# Design review: a nanobody against Veg protein

Target, Veg protein from Bacillota: MAAKGILSAIKEDLDAYVGKKIRLKANRGRKKVIERVGILEKTYPNIFVVKLDEKKNSVRRVSFSYTDILTEAVELTVCREDGEVKICGNKS

Starting nanobody, numbered sequentially along its chain: EVQLVESGGGLVQPGRSLTLSCAASGFTSSIHIMGWYRQAPGKQRELVAAIARSDTYYADSVKGRFTISRDNAKNSIYLQMNSLRPEDTALYYCAAYDRSSGRWYWGQGTQVTVSS

Folding the sequences together gives this model.
């Protein structure tokens, strides 16, 4: 069950990064963590969409719920446009 | 610096209750979400409950048994754990998301052990 206020707060945080380069780290119940670079393309009320660079010159769009951030199934890190890679999510 | 201090853990028998407390310091109005996570030996850390203002989220495994609450005046959250089961045995962490830094902050954890 998703709480509207919590999801809206996460969406509001992500709205500022639409169009920015991001690093996506995902663990969807598999043994391996998947890490990809892409663009935070758009935020919708219940989901957000990232455009990921894939091998072989292809682009793939994937969507996630804001609950995925809350449960740590997905971690987004904002990359600076000048080529500098920064981790904006941190679990210490 | 942001600091989170958990308390209230202990050893209890199945079916009993515990209340965990988490006091936050060094925070400002930028903290949007606070919550409880737990990690059992050999398992990944998992979300237990989260709160933003008055809105709450619970993992399915604890829904109906656990209640999260927040005291904004004390900058604290609580987890009321009822009907405890051996499966609830874990190190329980308080966590807070600071939107100004984009970072999650974590306490050191408080041990809850449910055993007969």
């Amino acid at each position: 069950m998703a709480a509207k206020g919590i999801l809206s707060a996460i969406k509001e945080d992500l709205d500022a990064y639409v169009g920015k380069k991001i690093r996506l780290k995902a663990n969807r119940g598999r043994k391996k963590v998947i890490e990809r670079v892409g663009i935070l393309e758009k935020t919708y009320p219940n989901i957000f969409v990232v455009k990921l660079d894939e091998k072989k010159n292809s682009v793939r769009r994937v969507s996630f719920s804001y609950t995925d951030i809350l449960t740590e199934a997905v971690e987004l890190t904002v990359c600076r446009e000048d080529g500098e890679v920064k981790i904006c999510g941190n679990k210490s | 610096e942001v600091q989170l201090v958990e308390s209230g853990g202990g050893l209890v028998q199945p079916g009993r209750s515990l209340t965990l407390s988490c006091a936050a310091s060094g925070f400002t109005s930028s903290i949007h979400i606070m919550g409880w996570y737990r990690q059992a030996p050999g398992k990944q850390r998992e979300l237990v409950a989260a709160i933003a203002r008055s809105d709450t989220y619970y993992a399915d495994s604890v829904k109906g048994r656990f209640t999260i609450s927040r005291d904004n005046a004390k900058n604290s959250i609580y987890l009321q754990m009822n009907s405890l089961r051996p499966e609830d045995t874990a190190l329980y962490y308080c966590a807070a998301y600071d939107r100004s830094s984009g970072r999650w902050y974590w306490g050191q954890g408080t041990q809850v052990t449910v055993s007969s």

All structures and binding outcomes were predicted by computer, and none was measured.

## 1. S100T

The first candidate added a methyl group to the binder's S100 in CDR3, which had no assignable contacts because the starting design lacked a reliable pose. With S100T, predicted association with the target seemed to hold. The pose remained uncertain, and the mutation was not kept.

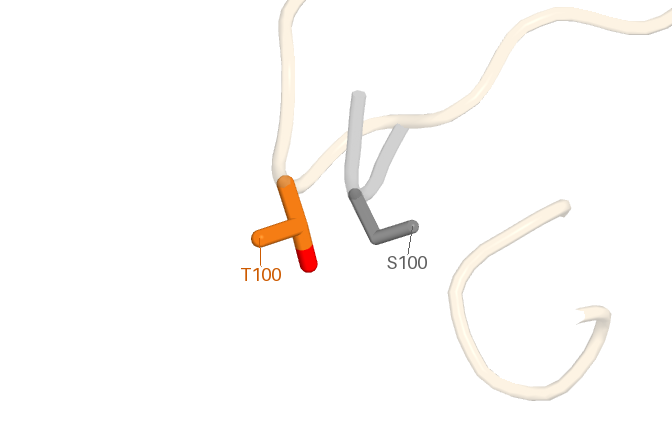
S100T, with the old side chain gray and the new one orange; target residues, blue in close-ups, are too distant to appear. These views use one predicted model apiece and draw its polar contacts as dashes; only those that persist from model to model count as bonds in the text.

## 2. A52F

A52F put a large aromatic ring in place of a CDR2 alanine with no known partner. I called it neutral for predicted binding. The added hydrophobic surface did not settle the pose, and A52 stayed.

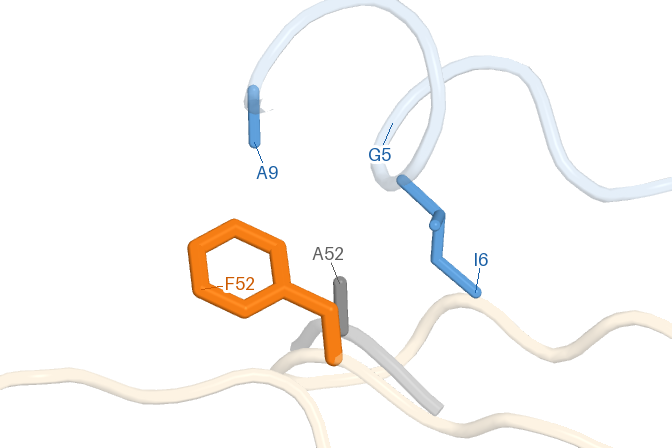
A52F, with target residues G5, I6 and A9.

## 3. I51D/G102P

I51D introduced a charge into CDR2 and G102P restricted the CDR3 backbone, both at positions without defined contacts. This candidate underperformed the starting design in predicted binding and was dropped. It also lacked a dependable pose, so contacts could not explain the loss, and neither mutation could be singled out.

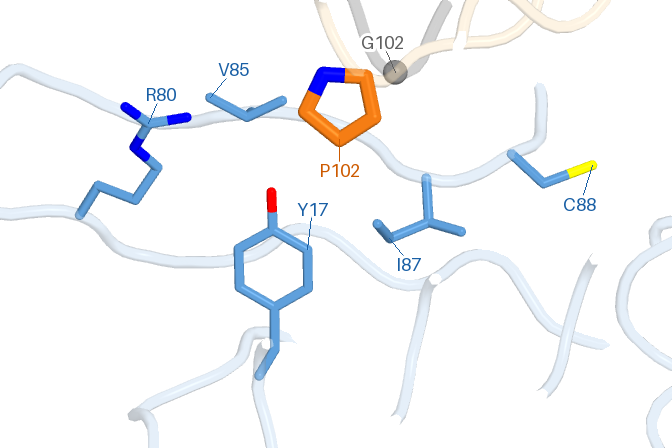
G102P, with target residues Y17, R80, V85, I87 and C88.

## 4. G102N

G102N gave the same CDR3 glycine, still without an established partner, a small polar side chain. Modelled association seemed unchanged from the starting design. No clear binding mode emerged, and the mutation was set aside.

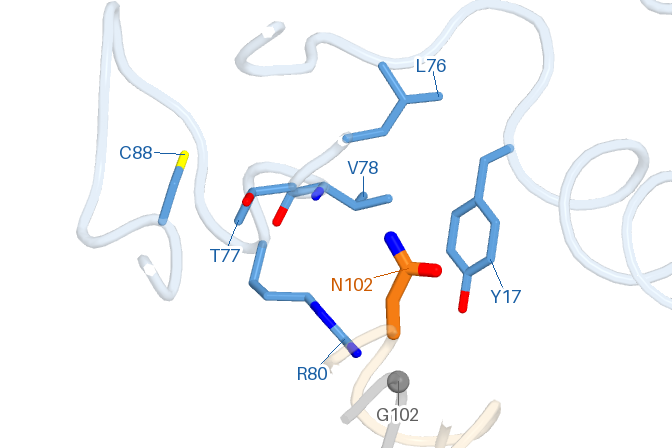
G102N, with target residues including Y17, L76, T77 and V78.

## 5. D55L

D55L exchanged an acidic CDR2 residue, whose contacts were unresolved, for a hydrophobic one of similar size. I judged it a loser for predicted binding. Without a trustworthy pose on either side, the cause was unclear, and the starting design remained the best design so far.

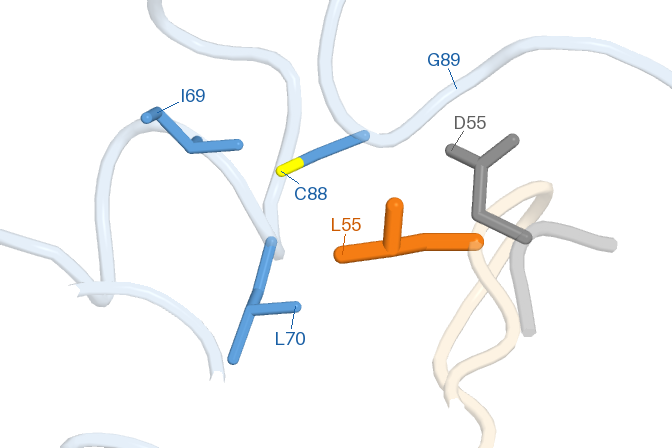
D55L, with the old binder laid onto the new pose beside target residues I69, L70, C88 and G89.

## 6. H32L

H32L replaced a CDR1 histidine, also without defined contacts, with an aliphatic side chain. The binder carrying it outperformed the starting design in predicted binding and became the best design so far.

A credible pose appeared, with the binder's L32 resting against A9 on a target helix. Leucine may have fitted beside this small nonpolar residue more easily than the rigid, polar histidine ring had.

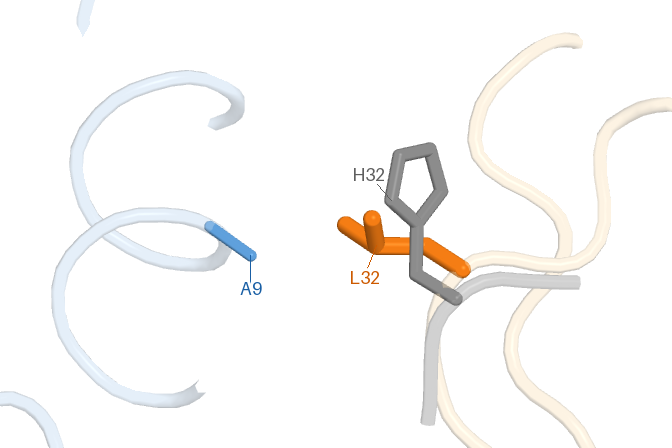
H32L, with target residue A9.

## 7. S101T/G102L

This candidate changed two CDR3 neighbours in the H32L design. S101 had no consistent partner, and G102 only grazed the target's C88 and G89. With S101T/G102L, predicted association seemed to improve, and both mutations were carried forward.

L102 nestled against the target's L14 and Y17 on a helix and L76 and V78 on a strand, while T101 brushed L76, T77 and V78. The pose shifted: the binder's Y97 met target I69, and R99 and S100 made backbone hydrogen bonds to target Y17. In exchange, the binder's A50, A52 and D55 lost their respective interactions with L70, I6 and the G5 backbone. Burying leucine in a hydrophobic patch was a plausible source of the gain, although neither mutation was tested alone.

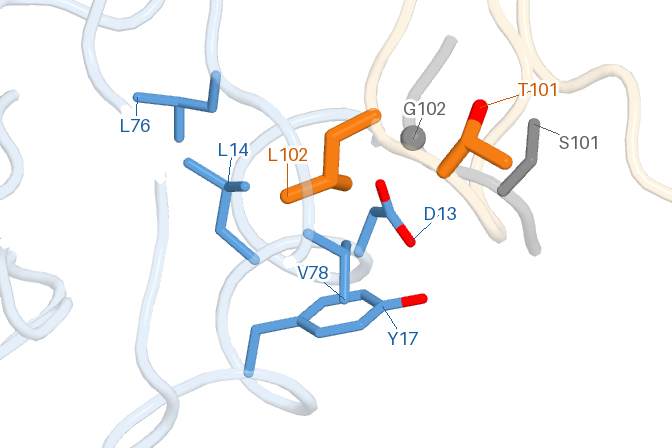
S101T/G102L, with the old binder laid onto the new pose beside target residues D13, L14, Y17, L76 and V78.

## 8. D55G

D55G removed a CDR2 side chain that now lay against the target's G5. I rated it a loser for predicted binding, and D55 stayed. G55 only skimmed target I6, and the salt bridge from the binder's R103 to target E75 disappeared. Since leucine had also fared worse here, albeit before the pose settled, aspartate's shape or polarity may have helped position the loop.

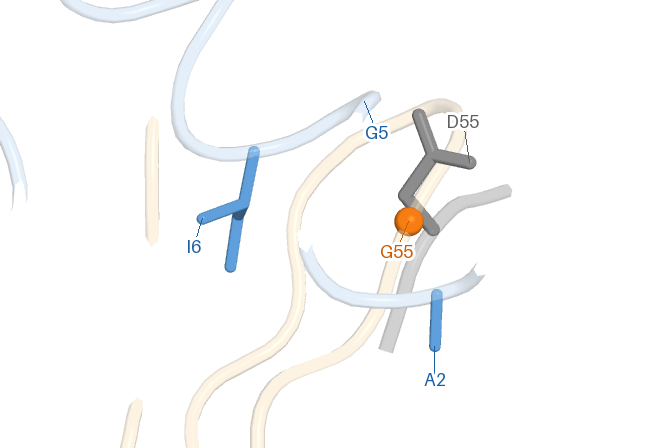
D55G, with target residues A2, G5 and I6.

## 9. R53Q/L102W

R53Q neutralized a CDR2 arginine in faint contact with the target's A9 and E12, while L102W enlarged the CDR3 residue seated on L14, Y17, L76 and V78. The pair fell short of the best design so far in modelled binding and was discarded.

Q53 found no lasting partner. W102 kept leucine's contacts, reached target I22 and T77 and hydrogen-bonded to D13, and the binder's A52 regained target I6. However, the backbone bonds to Y17 and the R103 salt bridge were lost. The bulky indole may have displaced the surrounding loop, though R53Q could have contributed too.

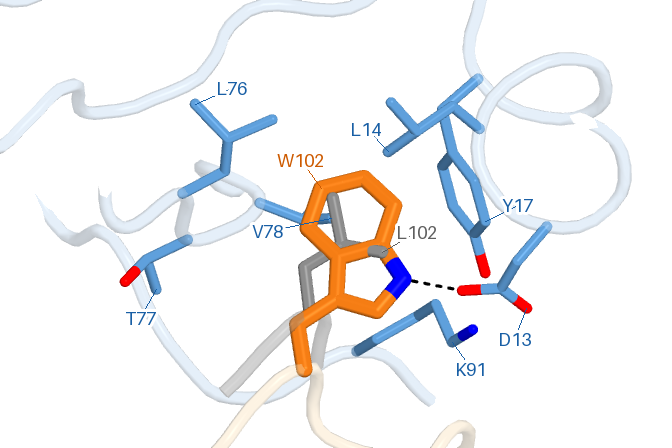
L102W, with target residues including D13, L14, Y17, L76 and V78.

## 10. T101H

T101H placed an imidazole ring where the CDR3 threonine lightly touched the target strand at L76, T77 and V78. With this mutation, predicted association seemed to deteriorate sharply, and T101 was retained. The complex no longer had a reliable pose. Histidine may have been hard to accommodate beside the strand, but there were no contacts to confirm this.

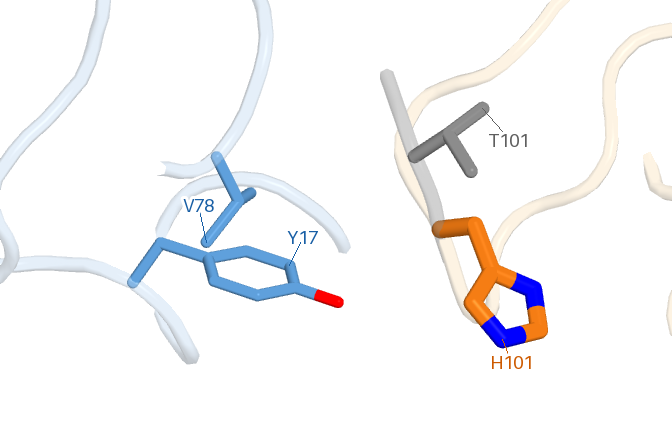
T101H, with target residues Y17 and V78.

## 11. L32S

L32S put a small hydroxyl side chain in place of the CDR1 leucine, which by then leaned on the target's A9 and D13. I called it a winner for predicted binding by a wide margin, and it became the best design so far.

S32 hydrogen-bonded to D13. The binder's I33 gained packing against A9, and Y97 and L102 both closed onto D13. A hydroxyl suits a carboxylate better than a hydrocarbon does, and serine, being smaller than leucine or histidine, probably also let the loops approach the helix more closely.

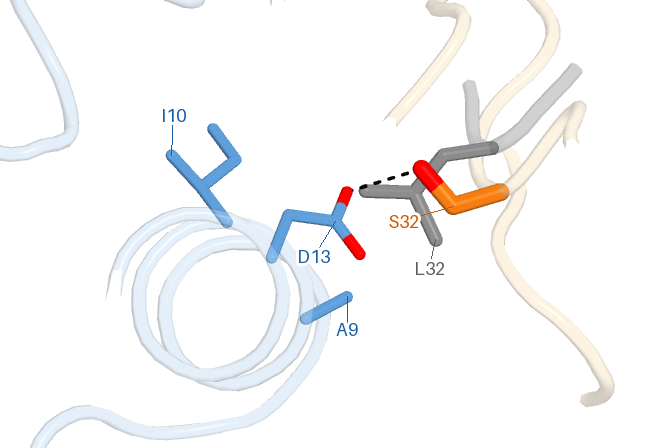
L32S, with target residues A9, I10 and D13.

## 12. T28I/Y97L

T28I altered a CDR1 residue with no regular target contact, and Y97L removed a CDR3 ring lying against the target's D13 and I69. This candidate underperformed the best design so far in predicted binding and was not kept.

I28 remained unengaged, and L97 only just reached D13. The binder's R103 lost its bonds to E75 and T77, and W104 lost its hydrogen bond to the I69 backbone. This suggested that tyrosine had braced CDR3, although the two mutations were not separated.

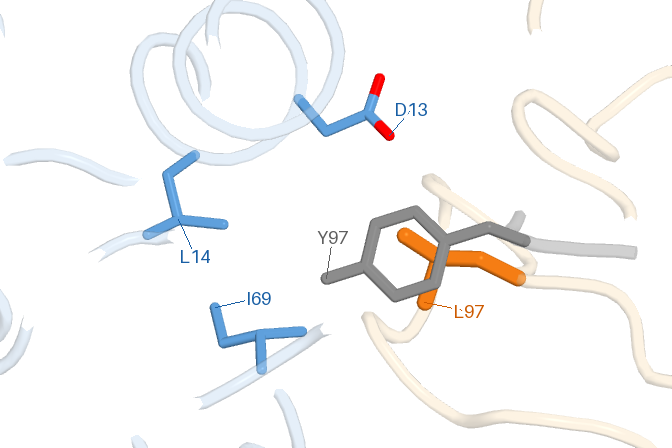
Y97L, with target residues D13, L14 and I69.

## 13. S32G

S32G deleted the CDR1 side chain that hydrogen-bonded to the target's D13. With glycine there, modelled association seemed to weaken, so S32 stayed. G32 made no persistent contact, and new packing between the binder's Y57 and target A3 did not compensate. Small size alone therefore appeared insufficient, with the hydroxyl likely supplying part of serine's advantage.

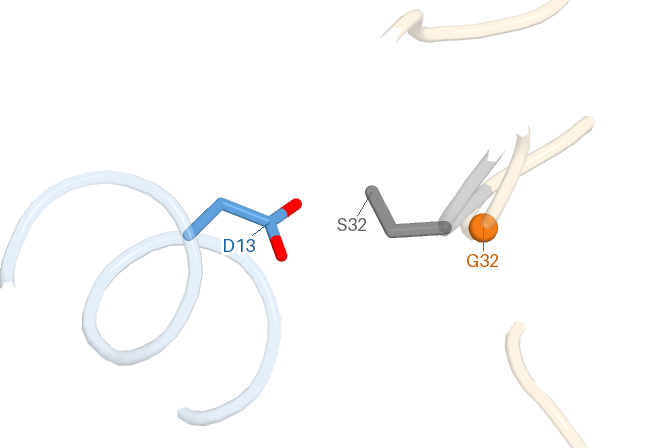
S32G, with target residue D13.

## 14. T56A/T101L

T56A shortened a CDR2 residue that grazed the target's I6. T101L enlarged a CDR3 residue that now shared a backbone-to-backbone hydrogen bond with target V78. I judged the pair a loser for predicted binding, and it was dropped.

L101 preserved that bond, A56 brushed target M1, A2 and A3, and the binder's A52 and Y57 gained packing on I6. Meanwhile, I33 left target A9, and R103 lost its bonds to E75 and T77. Together with T101H, this hinted that position 101 disfavored larger side chains, but T56A may have shared the blame.

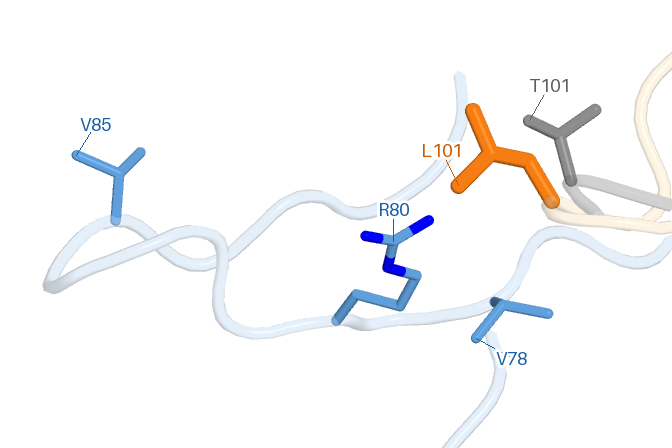
T101L, with target residues V78, R80 and V85.

## 15. R103H

R103H replaced the CDR3 arginine that formed a salt bridge with the target's E75 and both hydrogen-bonded to and lay against T77. This binder trailed the best design so far in predicted binding, and R103 was retained.

H103 made only a hydrogen bond to E75. Elsewhere, the binder's I33 lost target A9, while Y57 gained A3. Shorter and mostly uncharged at neutral pH, histidine probably could not reproduce arginine's reach or charge pairing along the strand.

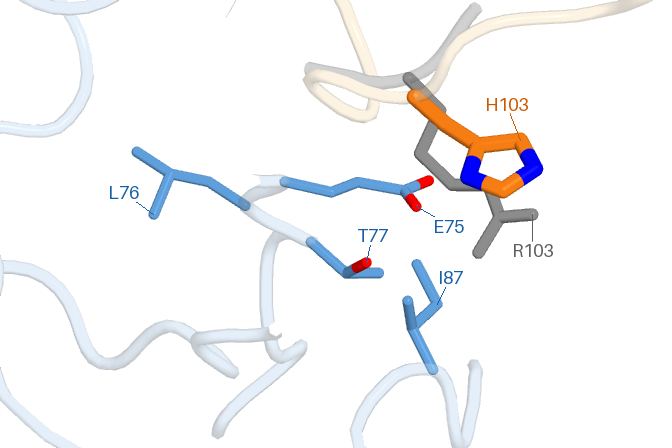
R103H, with target residues E75, L76, T77 and I87.

## 16. S100F

S100F introduced an aromatic ring at a CDR3 position whose backbone hydrogen-bonded to the target's Y17. With S100F, predicted association seemed to hold, and the best design so far was unchanged. F100 kept the same bond and added no contact, consistent with an interaction that depended little on the side chain.

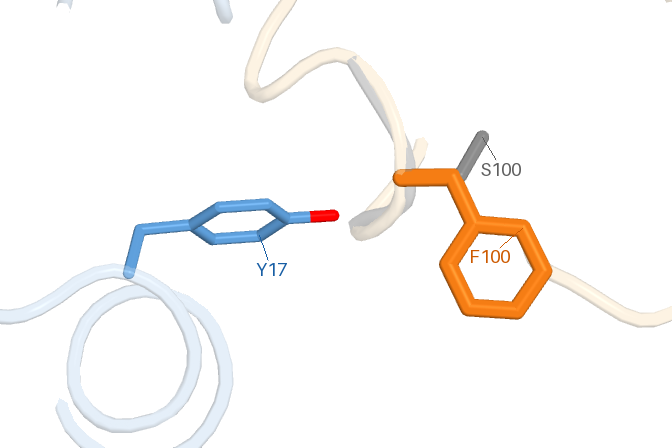
S100F, with target residue Y17.

## 17. I33Y

I33Y enlarged the CDR1 residue that sat against A9 and I10 on the target helix. I called it a heavy loser for predicted binding, and it was rejected.

Y33 kept I10 but traded A9 for I6 and L70, and the binder's A52 also met I6. In CDR3, W104 lost both its bond to the I69 backbone and its packing on L70, and R103 lost its salt bridge. The longer tyrosine may have competed with W104 for room around L70.

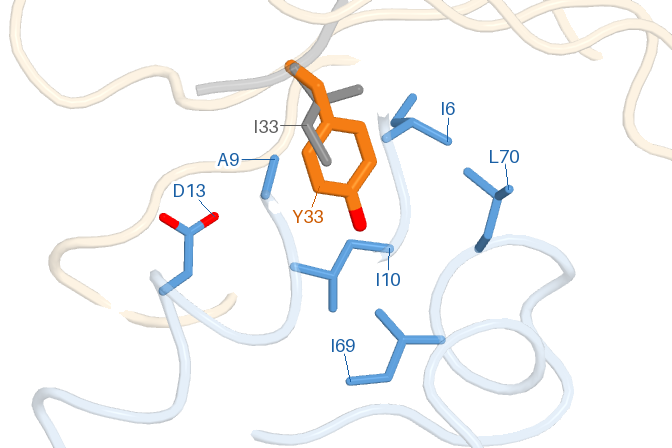
I33Y, with target residues I6, A9, I10, D13, I69 and L70.

## 18. S100T

S100T came up again, this time with the serine's backbone bonded to the target's Y17. The candidate matched the best design so far in predicted binding and was not adopted. T100 preserved the bond, as phenylalanine had, supporting the view that this position worked mainly through its main chain.

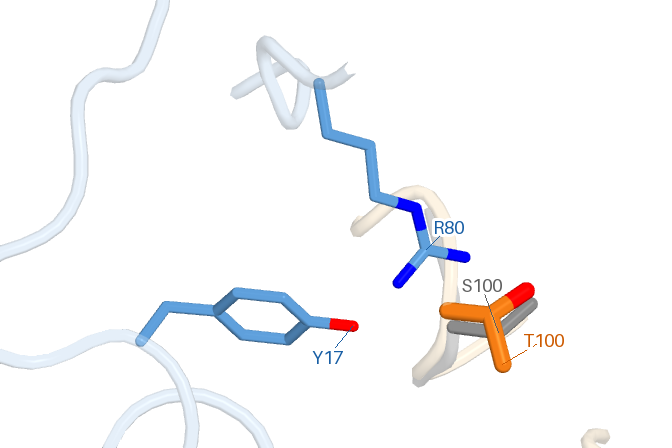
S100T, with target residues Y17 and R80.

## 19. T56I

T56I made a CDR2 residue in marginal contact with the target's I6 more hydrophobic. Modelled association seemed about the same, and T56 stayed. I56 had no stable partner, which suggested a peripheral position. The binder's R103 lost its hydrogen bond to target T77 without evident cost, so that bond may have been dispensable.

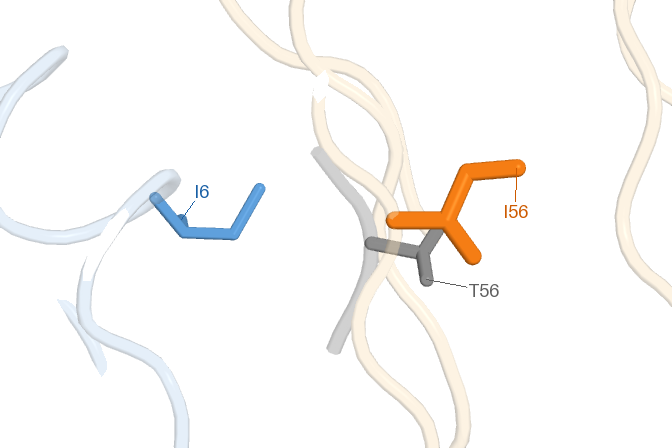
T56I, with target residue I6.

## The final design and what the predictions favored

The best design overall was candidate 11, which differed from the start by H32S/S101T/G102L. It had far better predicted binding and a confidently modelled interface.

Final sequence: EVQLVESGGGLVQPGRSLTLSCAASGFTSSISIMGWYRQAPGKQRELVAAIARSDTYYADSVKGRFTISRDNAKNSIYLQMNSLRPEDTALYYCAAYDRSTLRWYWGQGTQVTVSS

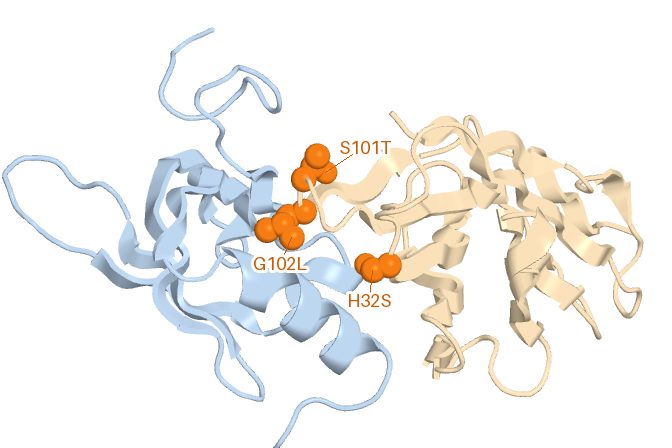
The final complex, with the target pale blue, the binder pale orange and the side chains changed by H32S/S101T/G102L as orange spheres.

The predictions favored a binder that engaged both the target helix around D13 and the strand from E75 to V78. In CDR1, that meant a small hydrogen-bond donor at position 32 for D13 and a compact hydrophobic residue at 33 for A9 and I10. In CDR3, the preferred combination was tyrosine at 97 against D13 and I69, threonine at 101 with its backbone paired to V78, and leucine at 102 on the patch of L14, Y17, L76 and V78, although the evidence for these came largely from paired mutations. Position 103 favored a long, positive side chain for E75, and that salt bridge was missing from many candidates predicted to bind less well.

Other contacts were modelled but never tested by mutation. The binder's R99 engaged D13 and Y17, W104 held I69 and L70, and framework residues Y37, R45, L47 and W106 gathered around target L70 and E72, with R45 supplying a salt bridge to E72.

Binder positions 56 and 100 tolerated the single mutations tried but gained nothing from them. The predictions argued for keeping D55 and against glycine at 32, tyrosine at 33, histidine at 101 or 103 and, less certainly, tryptophan at 102. Added bulk was not favored where its new contacts came at the expense of CDR3's existing hydrogen bonds and salt bridge.